Interviewer: A tyrosine sits in a loop near the C-terminal end of our target, bacterial 5-hydroxyisourate hydrolase, facing two helices of a 93-residue minibinder.

The target sequence is: MSKSPLTTHILDLGSGRPAADVCIVLERQSESGWEQIASAKTNQDGRVTDGFAGTFSAGVYRLTFDTEGYFRAQGKECFYPSVSISFRIDDPAAHYHVPLLLNQWGYSTYRGS

The starting binder is: SVEPRVYQIIFQYLLRAPQIFGGVADEEVVEELMYKFVRRAVPIFEEVLRELPGASDREIVREFKRRADEAFKRLARDSARENGLEEVLPYIQ

What kind of evidence do we have?

Designer: Every structure and every change in binding here is computed, and none is measured.

Interviewer: Does the F45H variant lose affinity for the target?

Designer: No, predicted affinity is about the same. Neither phenylalanine nor histidine at this helix 2 position makes lasting contact with the target. The starting design remains the current lead.

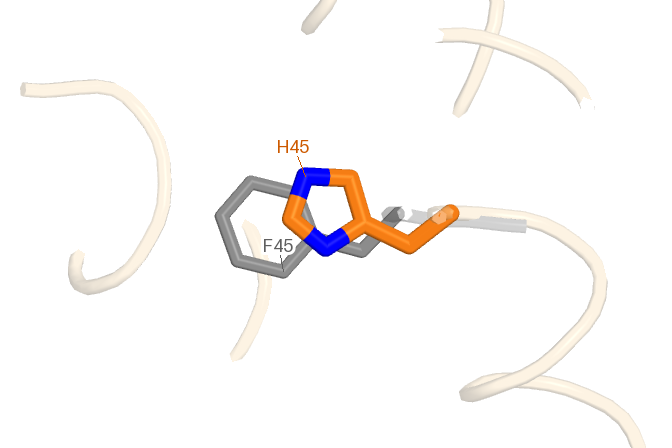
F45H, with the old side chain gray and the new one orange; target residues, blue in close-ups, are too distant to appear here. In every panel, a dashed line is a polar contact in that particular model; the description keeps to bonds found in a majority of the models.

Interviewer: Does M34T do anything to binding?

Designer: Yes, it greatly weakens predicted binding. The methionine on helix 2 lies against the target's L101 and Y110. With threonine, the binder cannot be placed reliably, so I can only infer that a short, branched side chain fills this space poorly.

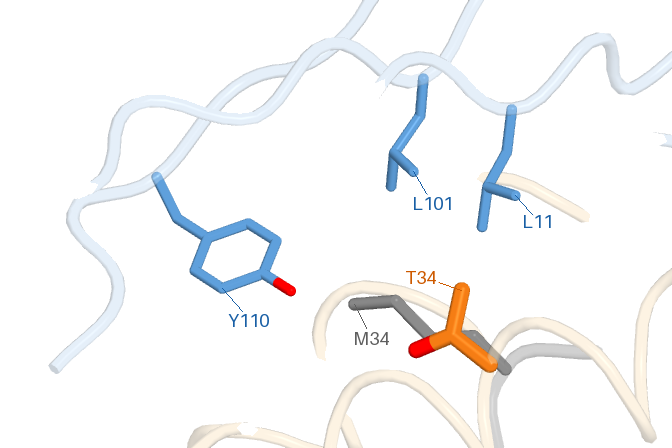
M34T beside target L11, L101 and Y110.

Interviewer: Does M34Q make a better or a worse binder?

Designer: A better one, by prediction, and it becomes the current lead. Glutamine trades methionine's nonpolar contacts for a hydrogen bond to target Y110, while binder Y35 loses its hold on target H9. Similar reach with a polar tip seems to suit the tyrosine.

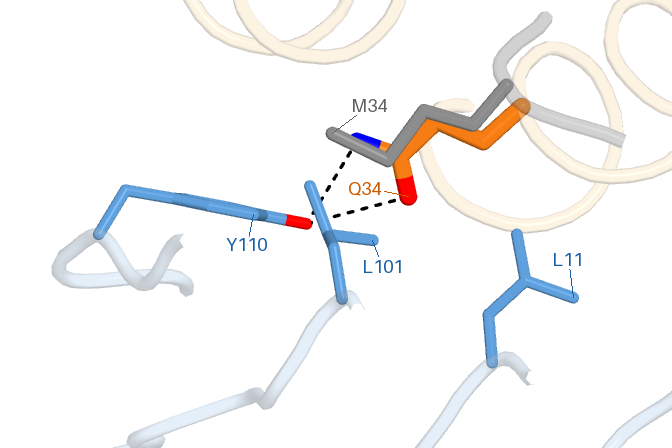
M34Q beside target L11, L101 and Y110.

Interviewer: Does P18V retain less affinity than the current lead?

Designer: Yes, it is predicted to retain far less. Both proline and valine on helix 1 touch target Y110, but binder E27 loses a hydrogen bond to target S113. Proline restricts the backbone, so it may set a local shape that the interface needs.

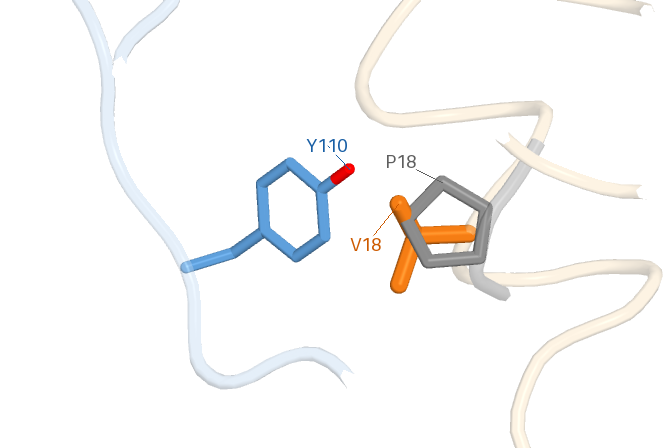
P18V with target Y110.

Interviewer: Does the E31N variant lose affinity?

Designer: Yes, the computed loss is large. This helix 2 glutamate hydrogen-bonds to target H9 and H97 and forms a salt bridge with target R47. Asparagine, shorter and neutral, merely rests against H9. Binder Y35 regains its contacts with that histidine, apparently too little compensation.

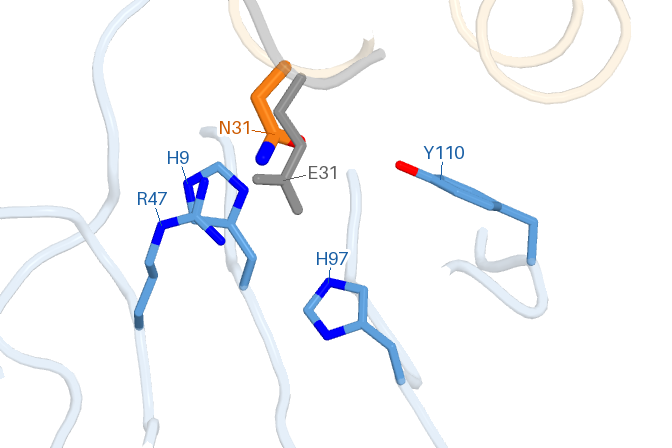
E31N among target H9, R47, H97 and Y110.

Interviewer: Does V38M affect binding at all?

Designer: Yes, it weakens modelled binding. Valine on helix 2 touches target L13, and methionine also reaches target L11 and G16. The wider contact brings no benefit, perhaps because a long, flexible side chain crowds a space that valine already fits.

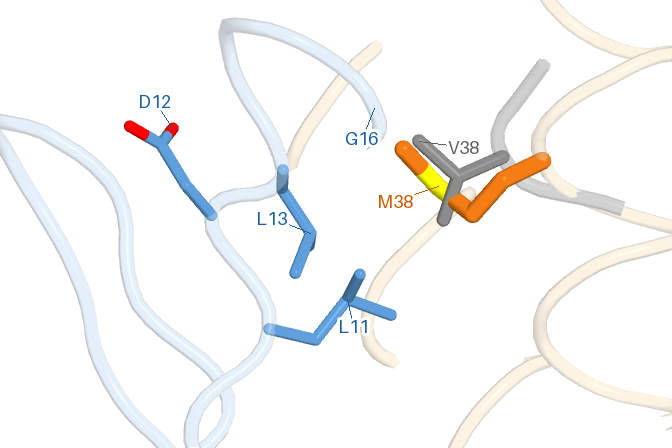
V38M near target L11, D12, L13 and G16.

Interviewer: Is the binder better or worse with F11L?

Designer: Worse, in this prediction. The helix 1 phenylalanine spreads across target L13, L101, L102, N103, G106, Y107 and S108. Leucine keeps L13, L101, G106 and Y107. Binder E3 and P4 now meet target W105, and binder Y7 meets target N103, but binder E27 loses a hydrogen bond to target S113. The losses seem to outweigh the gains.

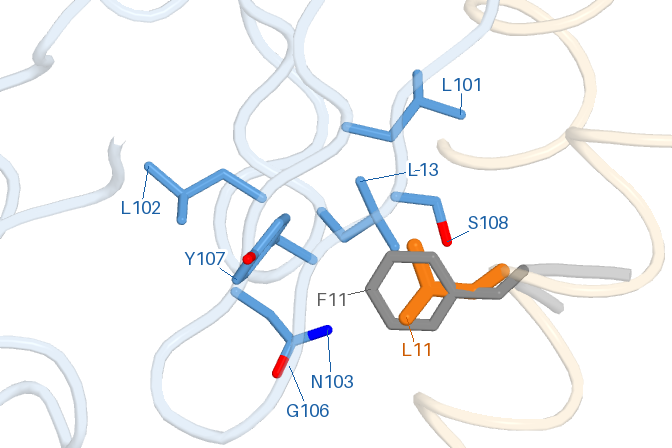
F11L with target L13, L101 to N103, and G106 to S108.

Interviewer: Does V42N hold less affinity than the current lead?

Designer: No, it is expected to hold more. Valine on helix 2 only grazes target L13, whereas asparagine hydrogen-bonds to that residue's backbone, which probably explains the gain. The current lead now carries M34Q and V42N.

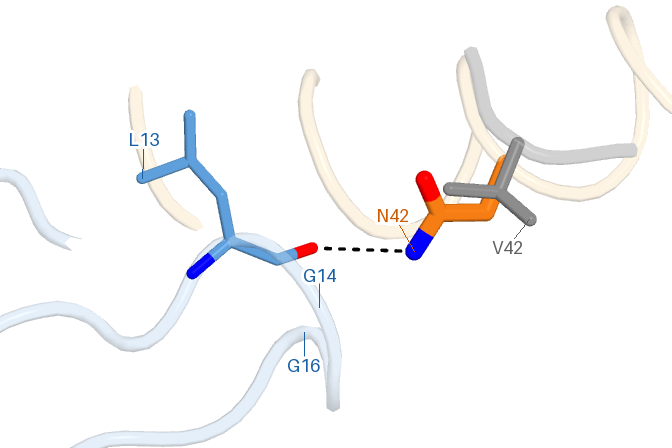
V42N near target L13, G14 and G16.

Interviewer: Does the F11W variant give up affinity?

Designer: Yes, predicted affinity falls sharply. Of phenylalanine's contacts, tryptophan keeps only target L13 and G106. Binder I10 also leaves L13, and the hydrogen bond from binder N42 disappears. The larger ring may keep the helices from settling against the target.

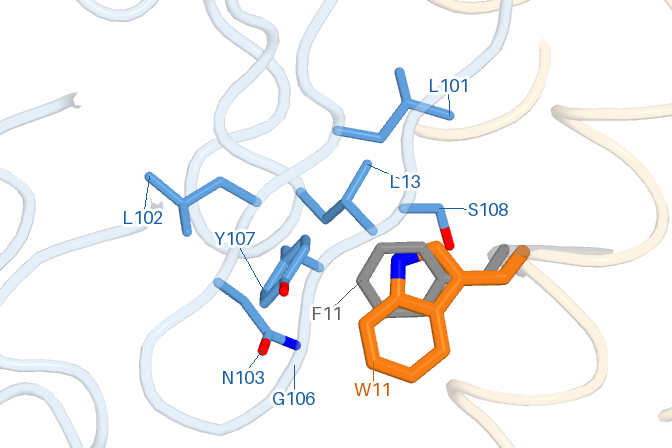
F11W with target L13, L101 to N103, and G106 to S108.

Interviewer: Does P18M change binding?

Designer: Yes, computed binding is much weaker. Methionine touches target Y110 as proline does, so the contacts don't explain it. With both a branched and a flexible replacement faring badly, I suspect proline's backbone geometry matters.

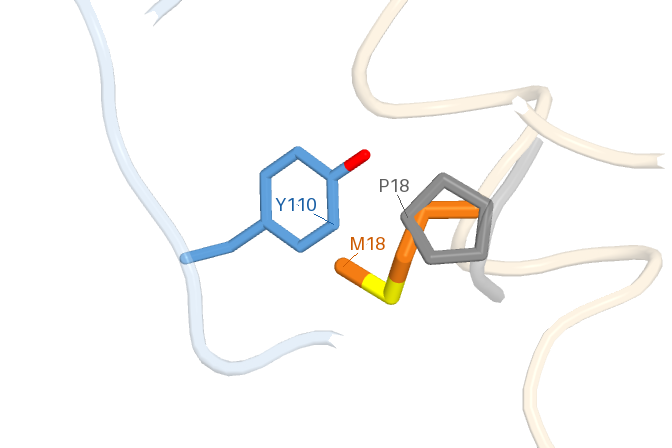
P18M with target Y110.

Interviewer: Does Q34V turn this into a better or a worse binder?

Designer: A far worse one, by prediction. Glutamine hydrogen-bonds to target Y110, while the valine variant has no trustworthy bound arrangement. That echoes threonine and suggests that short side chains branching near the backbone are unsuitable here, polar or not.

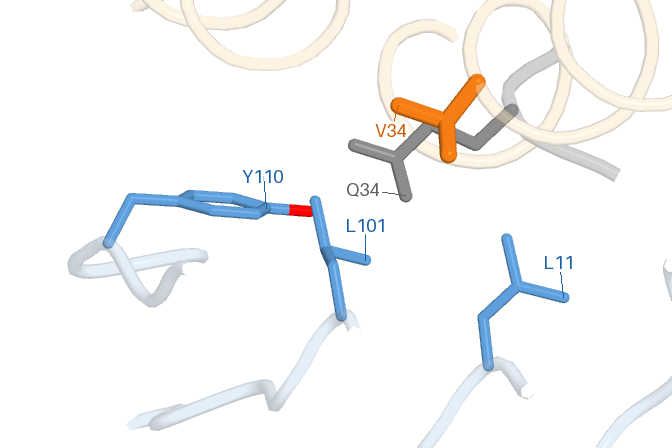
Q34V beside target L11, L101 and Y110.

Interviewer: Does R39E keep less affinity than the current lead?

Designer: Yes, it is predicted to keep less. This helix 2 arginine only brushes target G16, and glutamate finds no stable partner. Reversing the charge might look attractive, since the arginine lies near target R17 in the starting design. The contacts leave the loss largely unexplained.

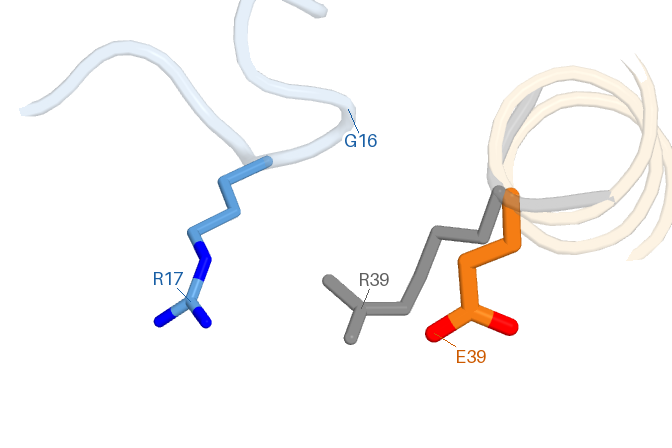
R39E near target G16 and R17.

Interviewer: Does F11L, made on the current lead, lose affinity?

Designer: No, it gains predicted affinity and is carried forward. Leucine again keeps target L13, L101, G106 and Y107, giving up N103 and S108. Binder E3 and P4 again reach target W105, but now binder Y7 gains target G14 and binder E27 loses no hydrogen bond. The two F11L variants differ only by V42N, so the asparagine may steady an arrangement in which leucine fits well.

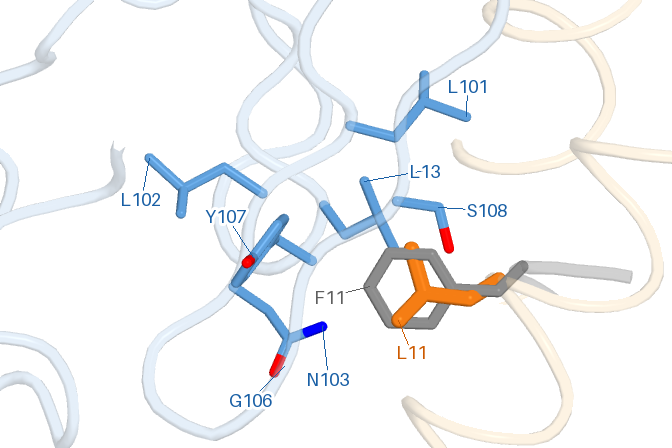
F11L shown against target L13, L101 to N103, and G106 to S108.

Interviewer: Does E27D do anything to binding?

Designer: Yes, it severely weakens modelled binding. Aspartate at this helix 2 position still touches target H97 and hydrogen-bonds to target S113, but loses glutamate's contact with target G112 and its hydrogen bond to target Y110. The charge is unchanged, which points to reach or geometry.

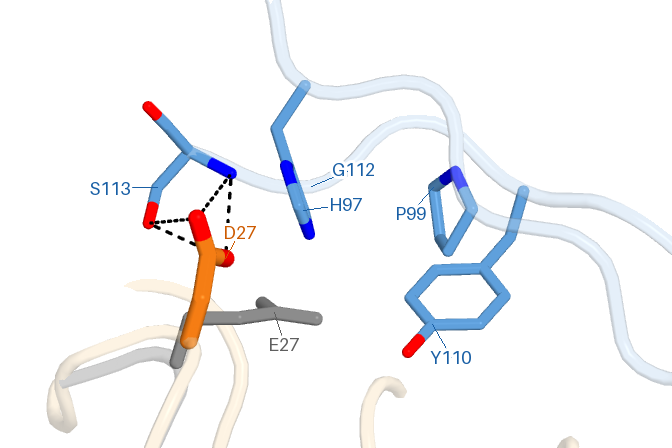
E27D among target H97, P99, Y110, G112 and S113.

Interviewer: Does I10M leave the binder better or worse?

Designer: Better, as computed, and it joins the current lead. Both side chains on helix 1 rest against target L13, and binder N42 loses a hydrogen bond to the backbone of target G14. Methionine may mould itself to the leucine more easily, but the contacts show no clear cause.

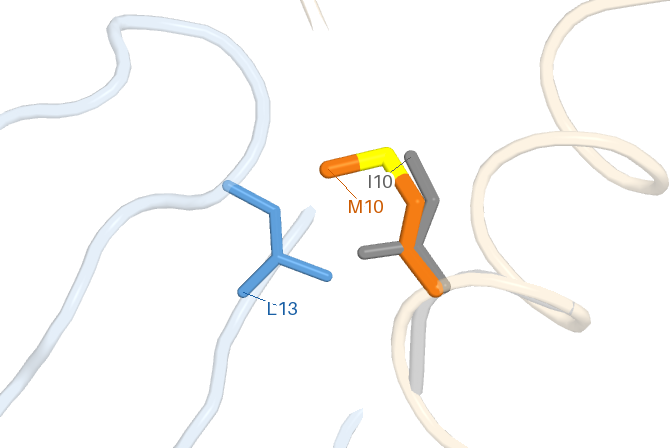
I10M with target L13.

Interviewer: Does E27A retain less affinity than the current lead?

Designer: Yes, predicted affinity drops. Alanine only touches target S113, with none of glutamate's hydrogen bonds. The penalty is milder than aspartate's, though on a slightly different lead, so a misplaced charge may cost more than an absent one.

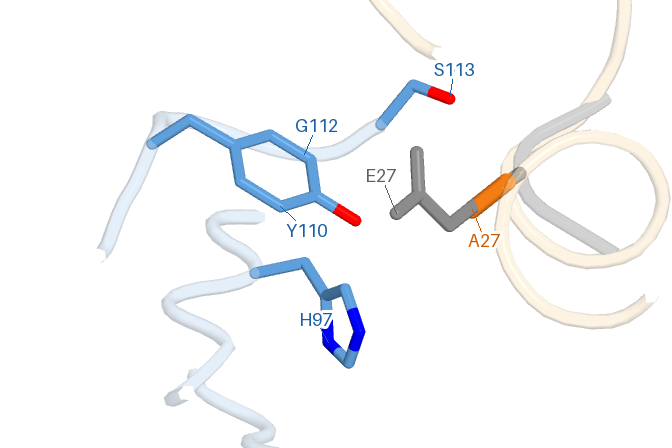
E27A among target H97, Y110, G112 and S113.

Interviewer: Which design is best overall?

Designer: The one carrying I10M, F11L, M34Q and V42N. It is predicted to bind far better than the start, and its interface is modelled with confidence.

Its sequence is: SVEPRVYQIMLQYLLRAPQIFGGVADEEVVEELQYKFVRRANPIFEEVLRELPGASDREIVREFKRRADEAFKRLARDSARENGLEEVLPYIQ

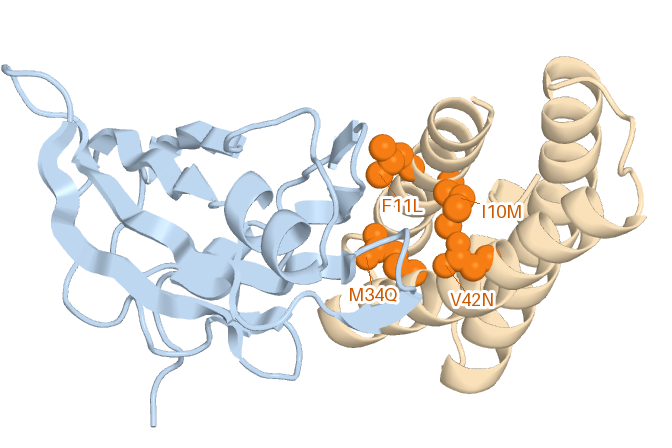
The final complex, with the target pale blue, the binder pale orange and the side chains that differ from the start as orange spheres.

Interviewer: What does this target want from a binder?

Designer: On helix 2, the predictions favor polar side chains with enough reach: E27 for target Y110 and S113, E31 for target H9, R47 and H97, and Q34 for target Y110. Further along, they prefer compact V38 against target L11 and L13, and N42 bonding to the backbone of L13.

On helix 1, they favor a nonpolar face, with M10 on target L13 and P18 on target Y110. Binder L14 and L15 complete that face, though no variant tests them. At binder position 11, leucine beats phenylalanine only with N42 present, so an edit has to be judged alongside the others.

In the binder, the predictions argue against shortening either glutamate, putting threonine or valine at 34, adding bulk at 11 or 38, replacing the proline at 18, or reversing the charge at 39.